Substitutions in a minibinder against Peptidase E

The target is Peptidase E from Bacillaceae.

Target sequence: MGALYLSGGGDRDQTLAIDKEFAGELSGGKSLLYLPVAMDPGEISYETCYEWIKSVFAPFGVKDIAMWEDLRGKTLQDLMRYSAVYIGGGNTFRLMSNILQSDFHVHLSAFKEKGGTIYGGSAGAIVLGSNIATCTHVDDNDVLLKTRNGLSFLDNFSIWCHYEEGNDPLIHQFIQAFHKPIIALSEETGLRILSGRMEVLGTKPAYVFDRDLIKRVFEPDRFI

Starting binder: VRRLTKREFLRKFDSASPDKSREILHRLRAEGARTEDEFVRVFNAIRQGLIPGPPPSTFRAMA

This is the structural model for those sequences.
């Protein structure tokens, strides 16, 4: 069973501590697969996305990075060539639609079961939770995705990215509408999940809002 | 708030994630910017409070 890493969607410097922990999974020349498919290439080209991901991991000696611009027709065997998968940010509805239309979620689940590590940042983190409606204040549903179900890699938690305290009224509205707890991650906050344990990574705390709207604080290096 | 030069603006873009870059470009295009010089001018105007509405978080981090 591989590890799961989540990021609240910060810039390279904001997520440095999180990225460093994840890079530790790639020692010994292991390959990283980057999925930029949350991004509309008409807004930011995939070439630009690729240059950015190289800049993030080059300081850690990670030089073998592949990128898939299309999930259709990919198999578990294709995915098992890599030690880890990095799912980039963008539009959460676009990302989830691509995953479902290609059945890629079946391959991701099997990959993790077989020891593969998965990193999700921003939209990539949100799709791994229980309900993706945590993105609706920032993402438009132009692909007309009908479901709000995520892939549910994190029990019943939904993930809120780019968290700041001013988001609390929106978080409360989500919980009242969907009755699911939220883990809120700032741009300097991440999670490492392994064997049912959720460790807070980064330089700022994670916040957990339960179904009764009780907000709890978890500092870096603590477990949720 | 100090205006960023074009070079300073572009350097901030190099460190931003693609997701944050998309957010910035979307806002700048919504304000009518189309060229690099227009992007820098509108970006600075938003940072200086000359254009109403909340800036994206990346605008604040570049302060």

Nothing here is measured in the lab: every structure and every outcome is a computed prediction.

1. The first round makes S17H and R22E in the starting design, our first parent. The binder's Ser17 rests on target Trp52, while its Arg22 lies against Met39, Glu43 and Gly90, hydrogen-bonds to the Gly90 backbone and forms a salt bridge with Asp139. Relative to the parent, the pair makes the predicted interaction much weaker. The variant cannot be placed reliably, but a carboxylate between two target acids would probably be repelled.

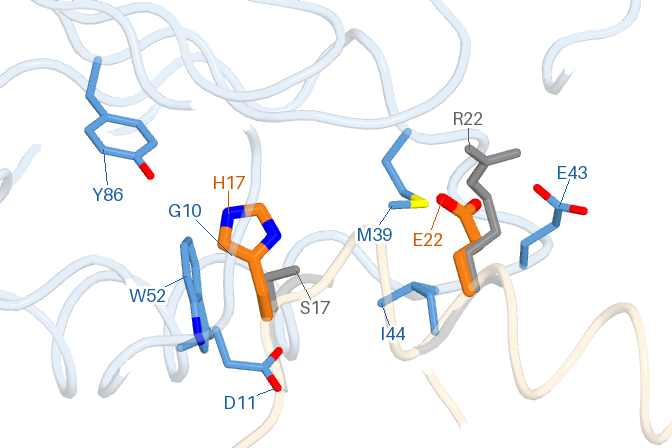
R22E and S17H laid onto the parent's pose near target Glu43 and Trp52, with old side chains gray, new ones orange and target residues blue. Dashes in these pictures mark polar contacts in a single prediction; the text goes by what most predictions agree on, which may be fewer bonds.

2. S15R, R22N and R29K change Arg22 along with Ser15, which grazes target Asp11, Arg12 and Trp52, and Arg29, which grazes Glu43. Of parent and variant, the better predicted binder is the parent. The binding geometry is again uncertain. Losing the Arg22 network is a plausible cause, though the three effects cannot be separated.

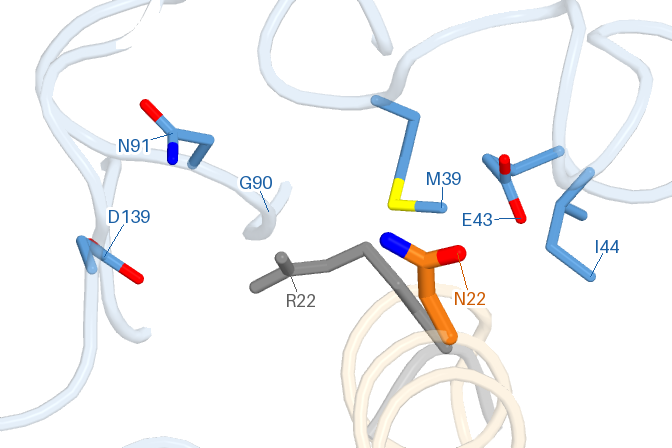
R22N among target Met39, Glu43, Gly90 and Asp139.

3. P18R replaces a proline in the binder's second helix that sits against target Cys49 and Trp52. Predicted affinity falls sharply from the parent's, and no dependable pose emerges. This nonpolar patch probably suits a compact ring far better than a long, charged chain, and proline may also help start the helix.

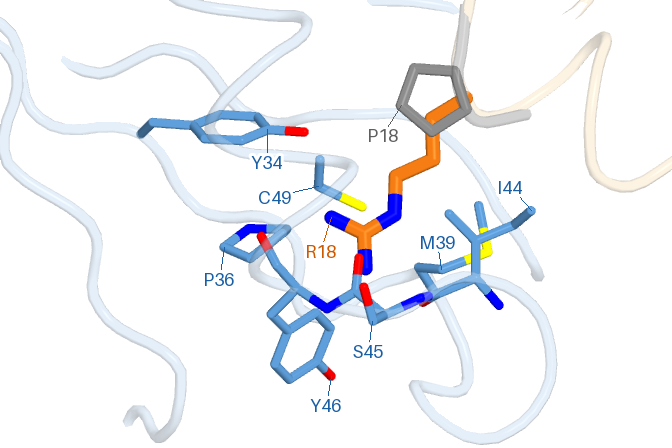
P18R laid onto the parent's pose, near target Met39, Ile44 and Cys49.

4. K20R and H26R both lie in the second helix. Binder Lys20 forms salt bridges with target Asp11 and Glu187 and a hydrogen bond with Gln14, whereas His26 has no lasting contact. Together they strengthen the predicted interaction, and the variant becomes the parent. Arg20 keeps the lysine's partners, Arg26 pairs with target Glu43, and Arg22 gains contact with Ile44 while losing its Asp139 bridge. The added charge beside an acidic loop may explain the gain, but neither substitution is tested alone.

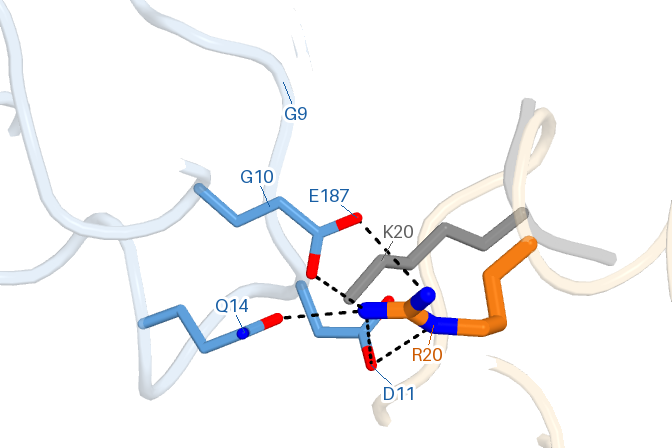
K20R with target Asp11, Gln14 and Glu187.

5. Next come A16L, E23R and T58D. Binder Ala16 brushes target Asp11 and Trp52, and the other two residues make no consistent contact. The variant is predicted to bind better than the parent, so all three carry forward. Leu16 still touches only lightly, Arg23 just reaches target His162 and Glu187, and Asp58 sits near the like charge of Glu187. Binder Arg60 regains a salt bridge to Glu164, and Asp19 settles against Gly90 but loses its Ser122 bond. Reversing the charge at position 23 may suit this acidic surface, though the contacts single out no cause.

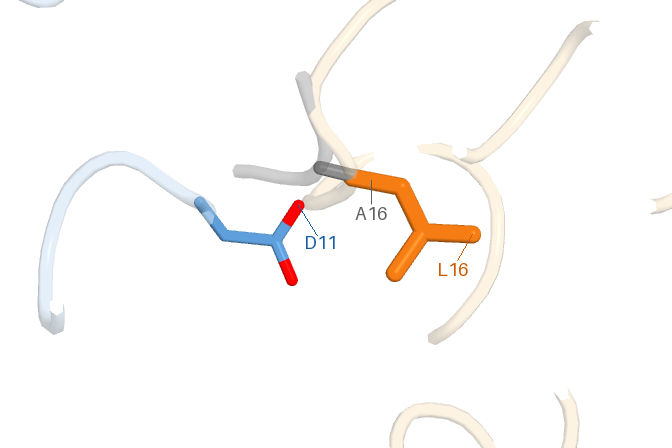
A16L beside target Asp11.

6. D19Q, R20S and R22N neutralize two salt-bridging arginines and binder Asp19, which lies on target Gly89 and Gly90 and hydrogen-bonds to the latter's backbone. With the parent as reference, computed affinity drops steeply. Gln19 loses that bond, Ser20 hardly reaches target Asp11, and Asn22 bonds to Glu43 but gives up Gly90 and Asp139. Neutral polar groups apparently cannot replace this charged set.

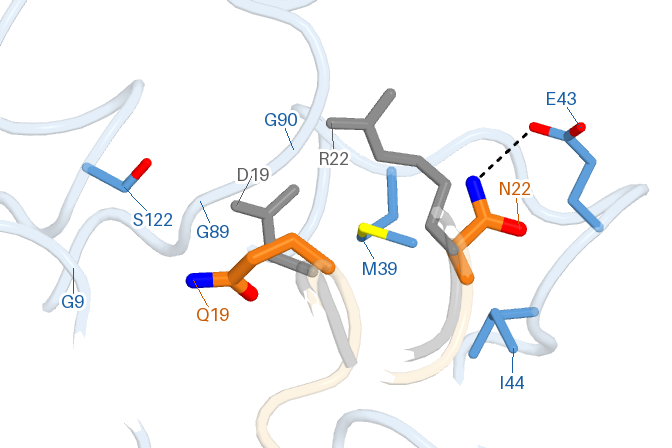
R22N and D19Q with target Met39, Glu43, Gly89 and Gly90.

7. R20Y alone changes the arginine that engages target Asp11, Gln14 and Glu187. It makes the modelled interaction much weaker than the parent's. Tyr20 lies against Gly10, Asp11 and Glu187 and hydrogen-bonds to Gln14 and Glu187, but both salt bridges are gone. Since contact remains extensive, the missing charge is the likely problem.

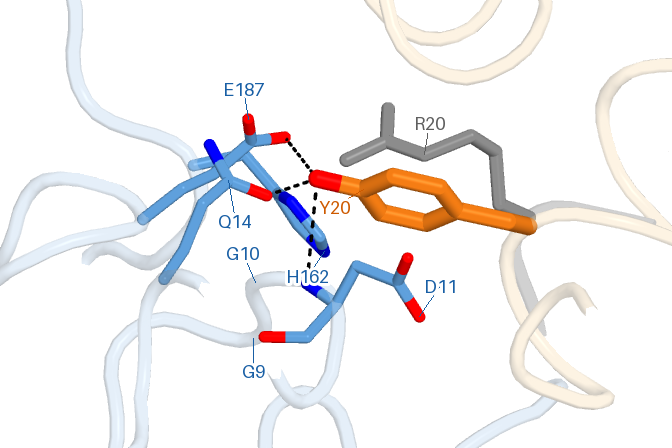
R20Y with target Gly10, Asp11, Gln14 and Glu187.

8. S21Q lengthens a second-helix serine that only skims target Ile44. Of the two designs, the variant is the better predicted binder, and it becomes the parent. Gln21 now packs against Ile44, while binder Asp19 recovers its Ser122 hydrogen bond and loses some contact with Gly90. Glutamine's extra methylenes probably cover nonpolar surface that serine cannot reach.

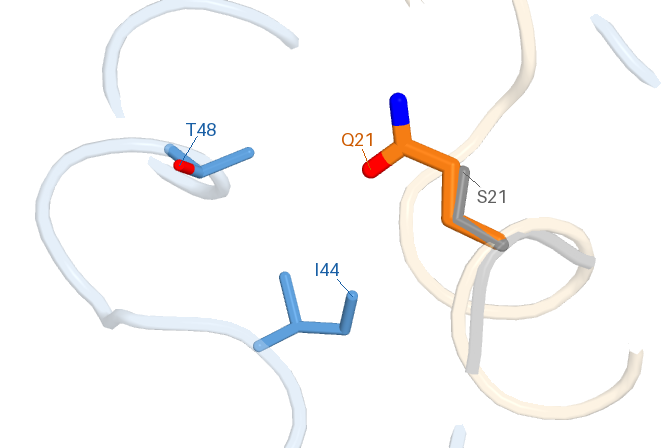
S21Q beside target Ile44 and Thr48.

9. R20T puts a short, branched residue in place of the arginine bridging target Asp11 and Glu187. Predicted affinity decreases from the parent's. Thr20 touches and hydrogen-bonds to Asp11 only, and binder Arg26 and Arg60 lose their bridges to Asp142 and Glu164. Lost charge again seems responsible, with the milder penalty perhaps reflecting an easier fit than tyrosine's.

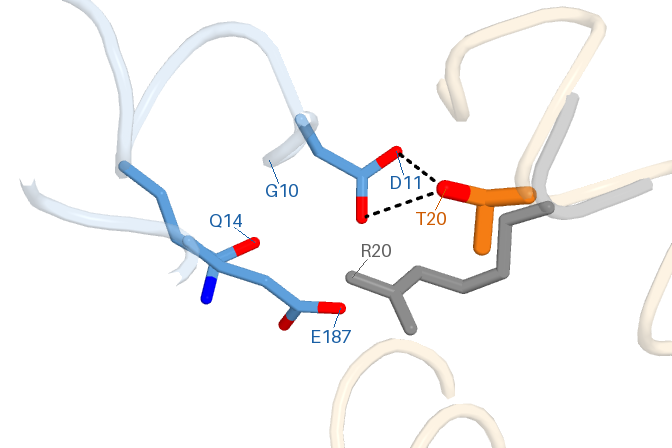
R20T with target Asp11, Gln14 and Glu187.

10. S57T adds a methyl group to a fourth-helix serine in glancing contact with target Glu164. The predicted interaction is neither appreciably stronger nor weaker, and the parent stays. Thr57 touches Glu164 just as lightly, so the methyl probably has little to engage.

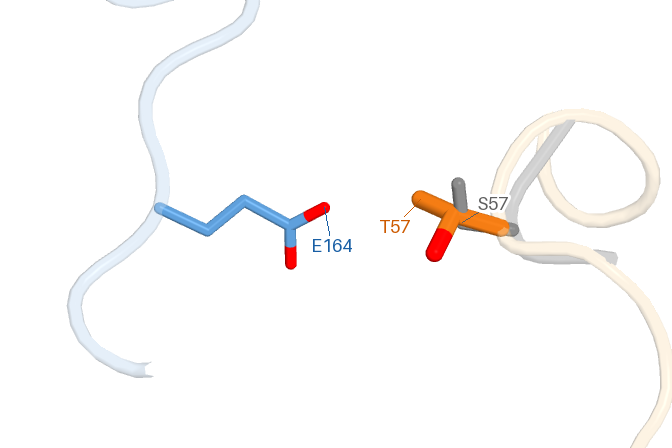
S57T beside target Glu164.

11. L16A and A61S change two binder residues near target Asp11, which Leu16 leans on in this parent and Ala61 only brushes. The parent is expected to be the better binder. Ala16 retains faint contact with Asp11 and Trp52, and Ser61 just reaches Gln14 and Glu187. Losing the leucine's packing could account for this, although the serine may contribute.

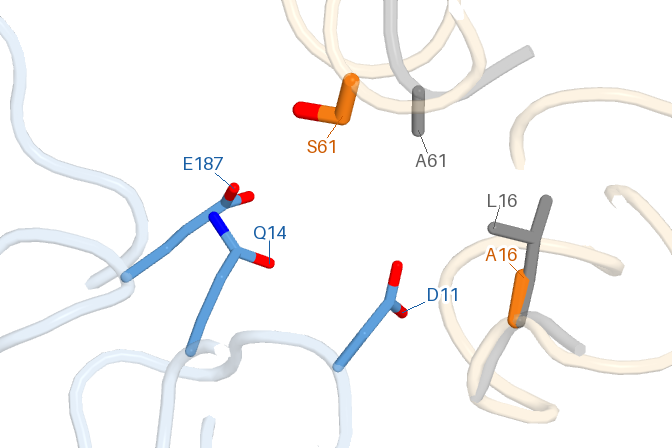
L16A and A61S with target Asp11, Gln14 and Glu187.

12. R20Q offers target Asp11, Gln14 and Glu187 a neutral amide in place of arginine. Modelled affinity falls far below the parent's. Gln20 hydrogen-bonds to Gln14 and the Asp11 backbone but forms no salt bridge, while binder Ser17 loses its bonds to Asp11 and Gln21 its packing on Ile44. As with tyrosine and threonine, hydrogen bonding seems a poor substitute for charge.

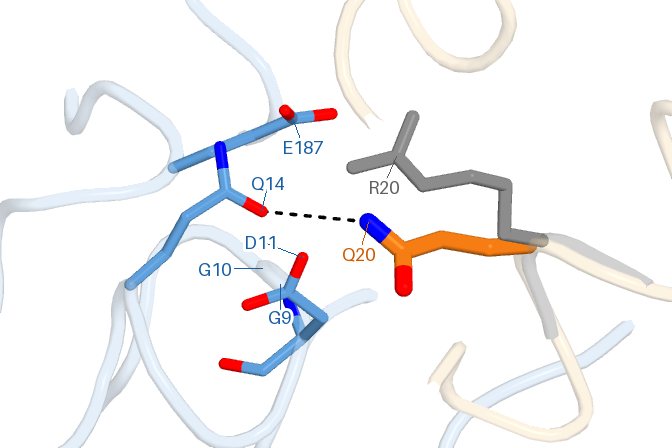
R20Q with target Gly10, Asp11 and Gln14.

13. R60K swaps the fourth-helix arginine paired with target Glu164 for a shorter cation. Predicted binding is about as strong as before, and the parent is kept. Lys60 has no stable partner, which suggests that this bridge, already intermittent across variants, contributes little.

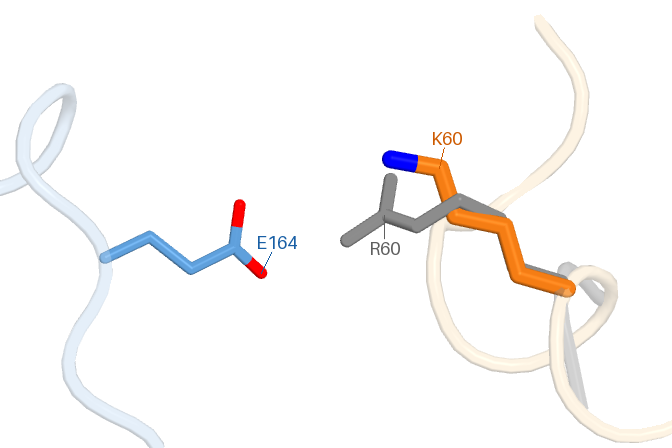
R60K near target Glu164.

14. L16F and S17Y put two aromatic rings in the binder loop before the second helix. Leu16 rests on target Asp11, and Ser17 hydrogen-bonds to it through both backbone and side chain while touching Trp52. The parent is by far the better predicted binder. Phe16 makes only slight contact, and Tyr17 lies against Gly10, Asp11 and Trp52 but keeps only the backbone bond. Binder Asp19 also loses its Ser122 bond and Arg20 its packing on Asp11, so the added bulk may unseat the helix.

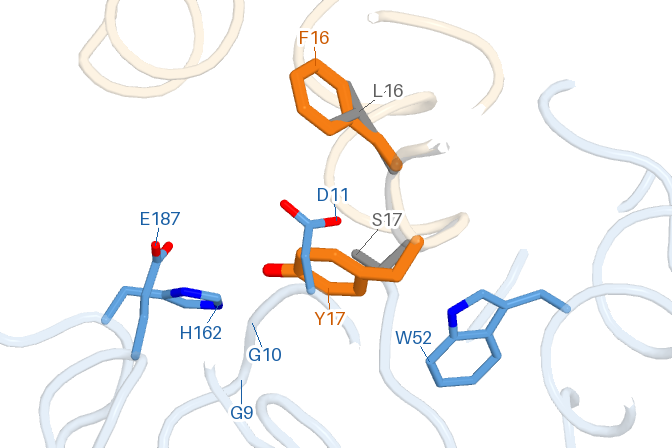
S17Y and L16F with target Gly10, Asp11 and Trp52.

15. V1M and K12F alter the binder's N terminus and first helix, at positions with no persistent target contact. Computed affinity decreases relative to the parent. Neither new residue engages the target, yet Asp19 loses its bond to target Ser122, and Arg20 its Gln14 bond and Asp11 packing. The effect is presumably indirect, and the contacts do not show how it arises.

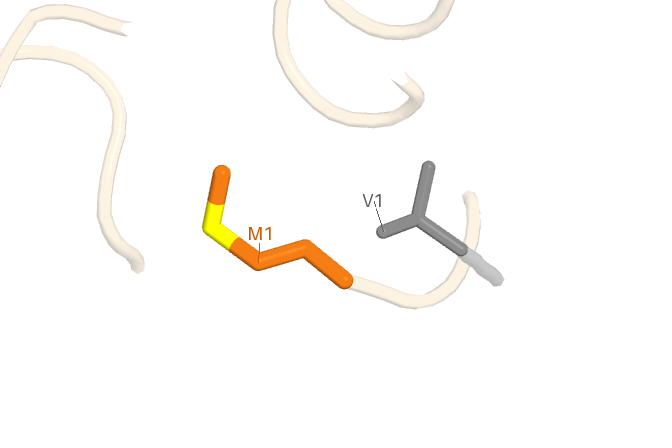
V1M, with no target residue close enough to draw.

16. R22E and A61I replace the arginine held by target Met39, Glu43, Gly90 and Asp139, and an alanine grazing Asp11. They make the predicted interaction much weaker than the parent's. Glu22 keeps only Met39, Ile61 stays marginal, and binder Asp19 loses both hydrogen bonds, though Arg29 gains a bridge to Glu43. Charge repulsion at position 22 would fit both this round and the first, but neither isolates it.

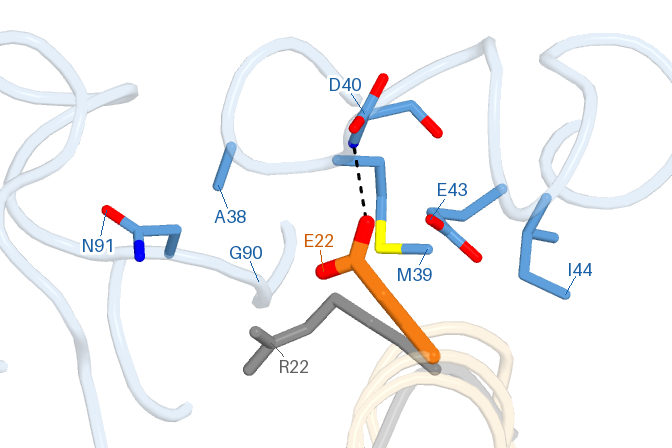
R22E among target Met39, Glu43 and Gly90.

17. D19P and R29P put two prolines in the second helix, where Asp19 hydrogen-bonds to target Gly90 and Ser122 and Arg29 skims Glu43. Of the two designs, the parent is predicted to bind far better. Pro19 touches Met39, Gly89 and Gly90 without hydrogen bonds, Pro29 has no steady partner, and binder Gln21 and Arg22 lose their hold on Ile44 and Gly90. Both the missing carboxylate and a distorted helix are plausible causes.

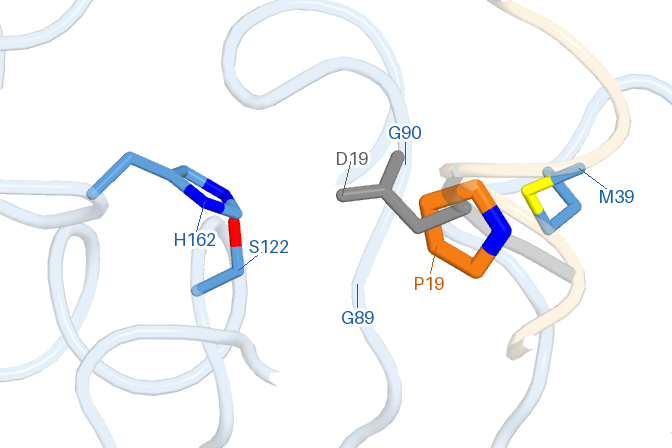
D19P with target Gly89, Gly90 and Ser122.

The best design overall is the round 8 variant, which carries A16L, K20R, S21Q, E23R, H26R and T58D. Its interface is confidently modelled, and it is predicted to bind far better than the starting design.

Final binder: VRRLTKREFLRKFDSLSPDRQRRILRRLRAEGARTEDEFVRVFNAIRQGLIPGPPPSDFRAMA

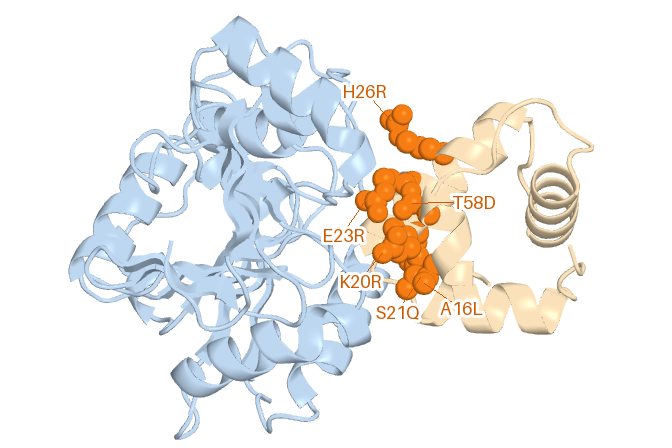
The final complex, with the target pale blue, the binder pale orange and side chains that differ from the start as orange spheres.

The predictions favor a binder that meets this acidic site with positive charge from its second helix. Position 20 is the clearest case: arginine or lysine bridges target Asp11 and Glu187, and every neutral replacement tried fares worse. Arginine also appears suited to position 22, reaching target Gly90 and Asp139, and to position 26, reaching Glu43, Asp140 and Asp142, although that evidence comes from combined substitutions.

Around those charges, the favored binder has leucine at 16 against target Asp11, a small hydrogen-bonding residue at 17, proline at 18 on Cys49 and Trp52, aspartate at 19 for Gly90 and Ser122, and glutamine at 21 to cover Ile44. Binder positions 57 and 60 tolerate conservative changes. The predictions argue against arginine at 18, acidic or neutral residues at 22, paired aromatics at 16 and 17, and prolines at 19 and 29 together, and they caution that substitutions outside the interface can also carry a cost.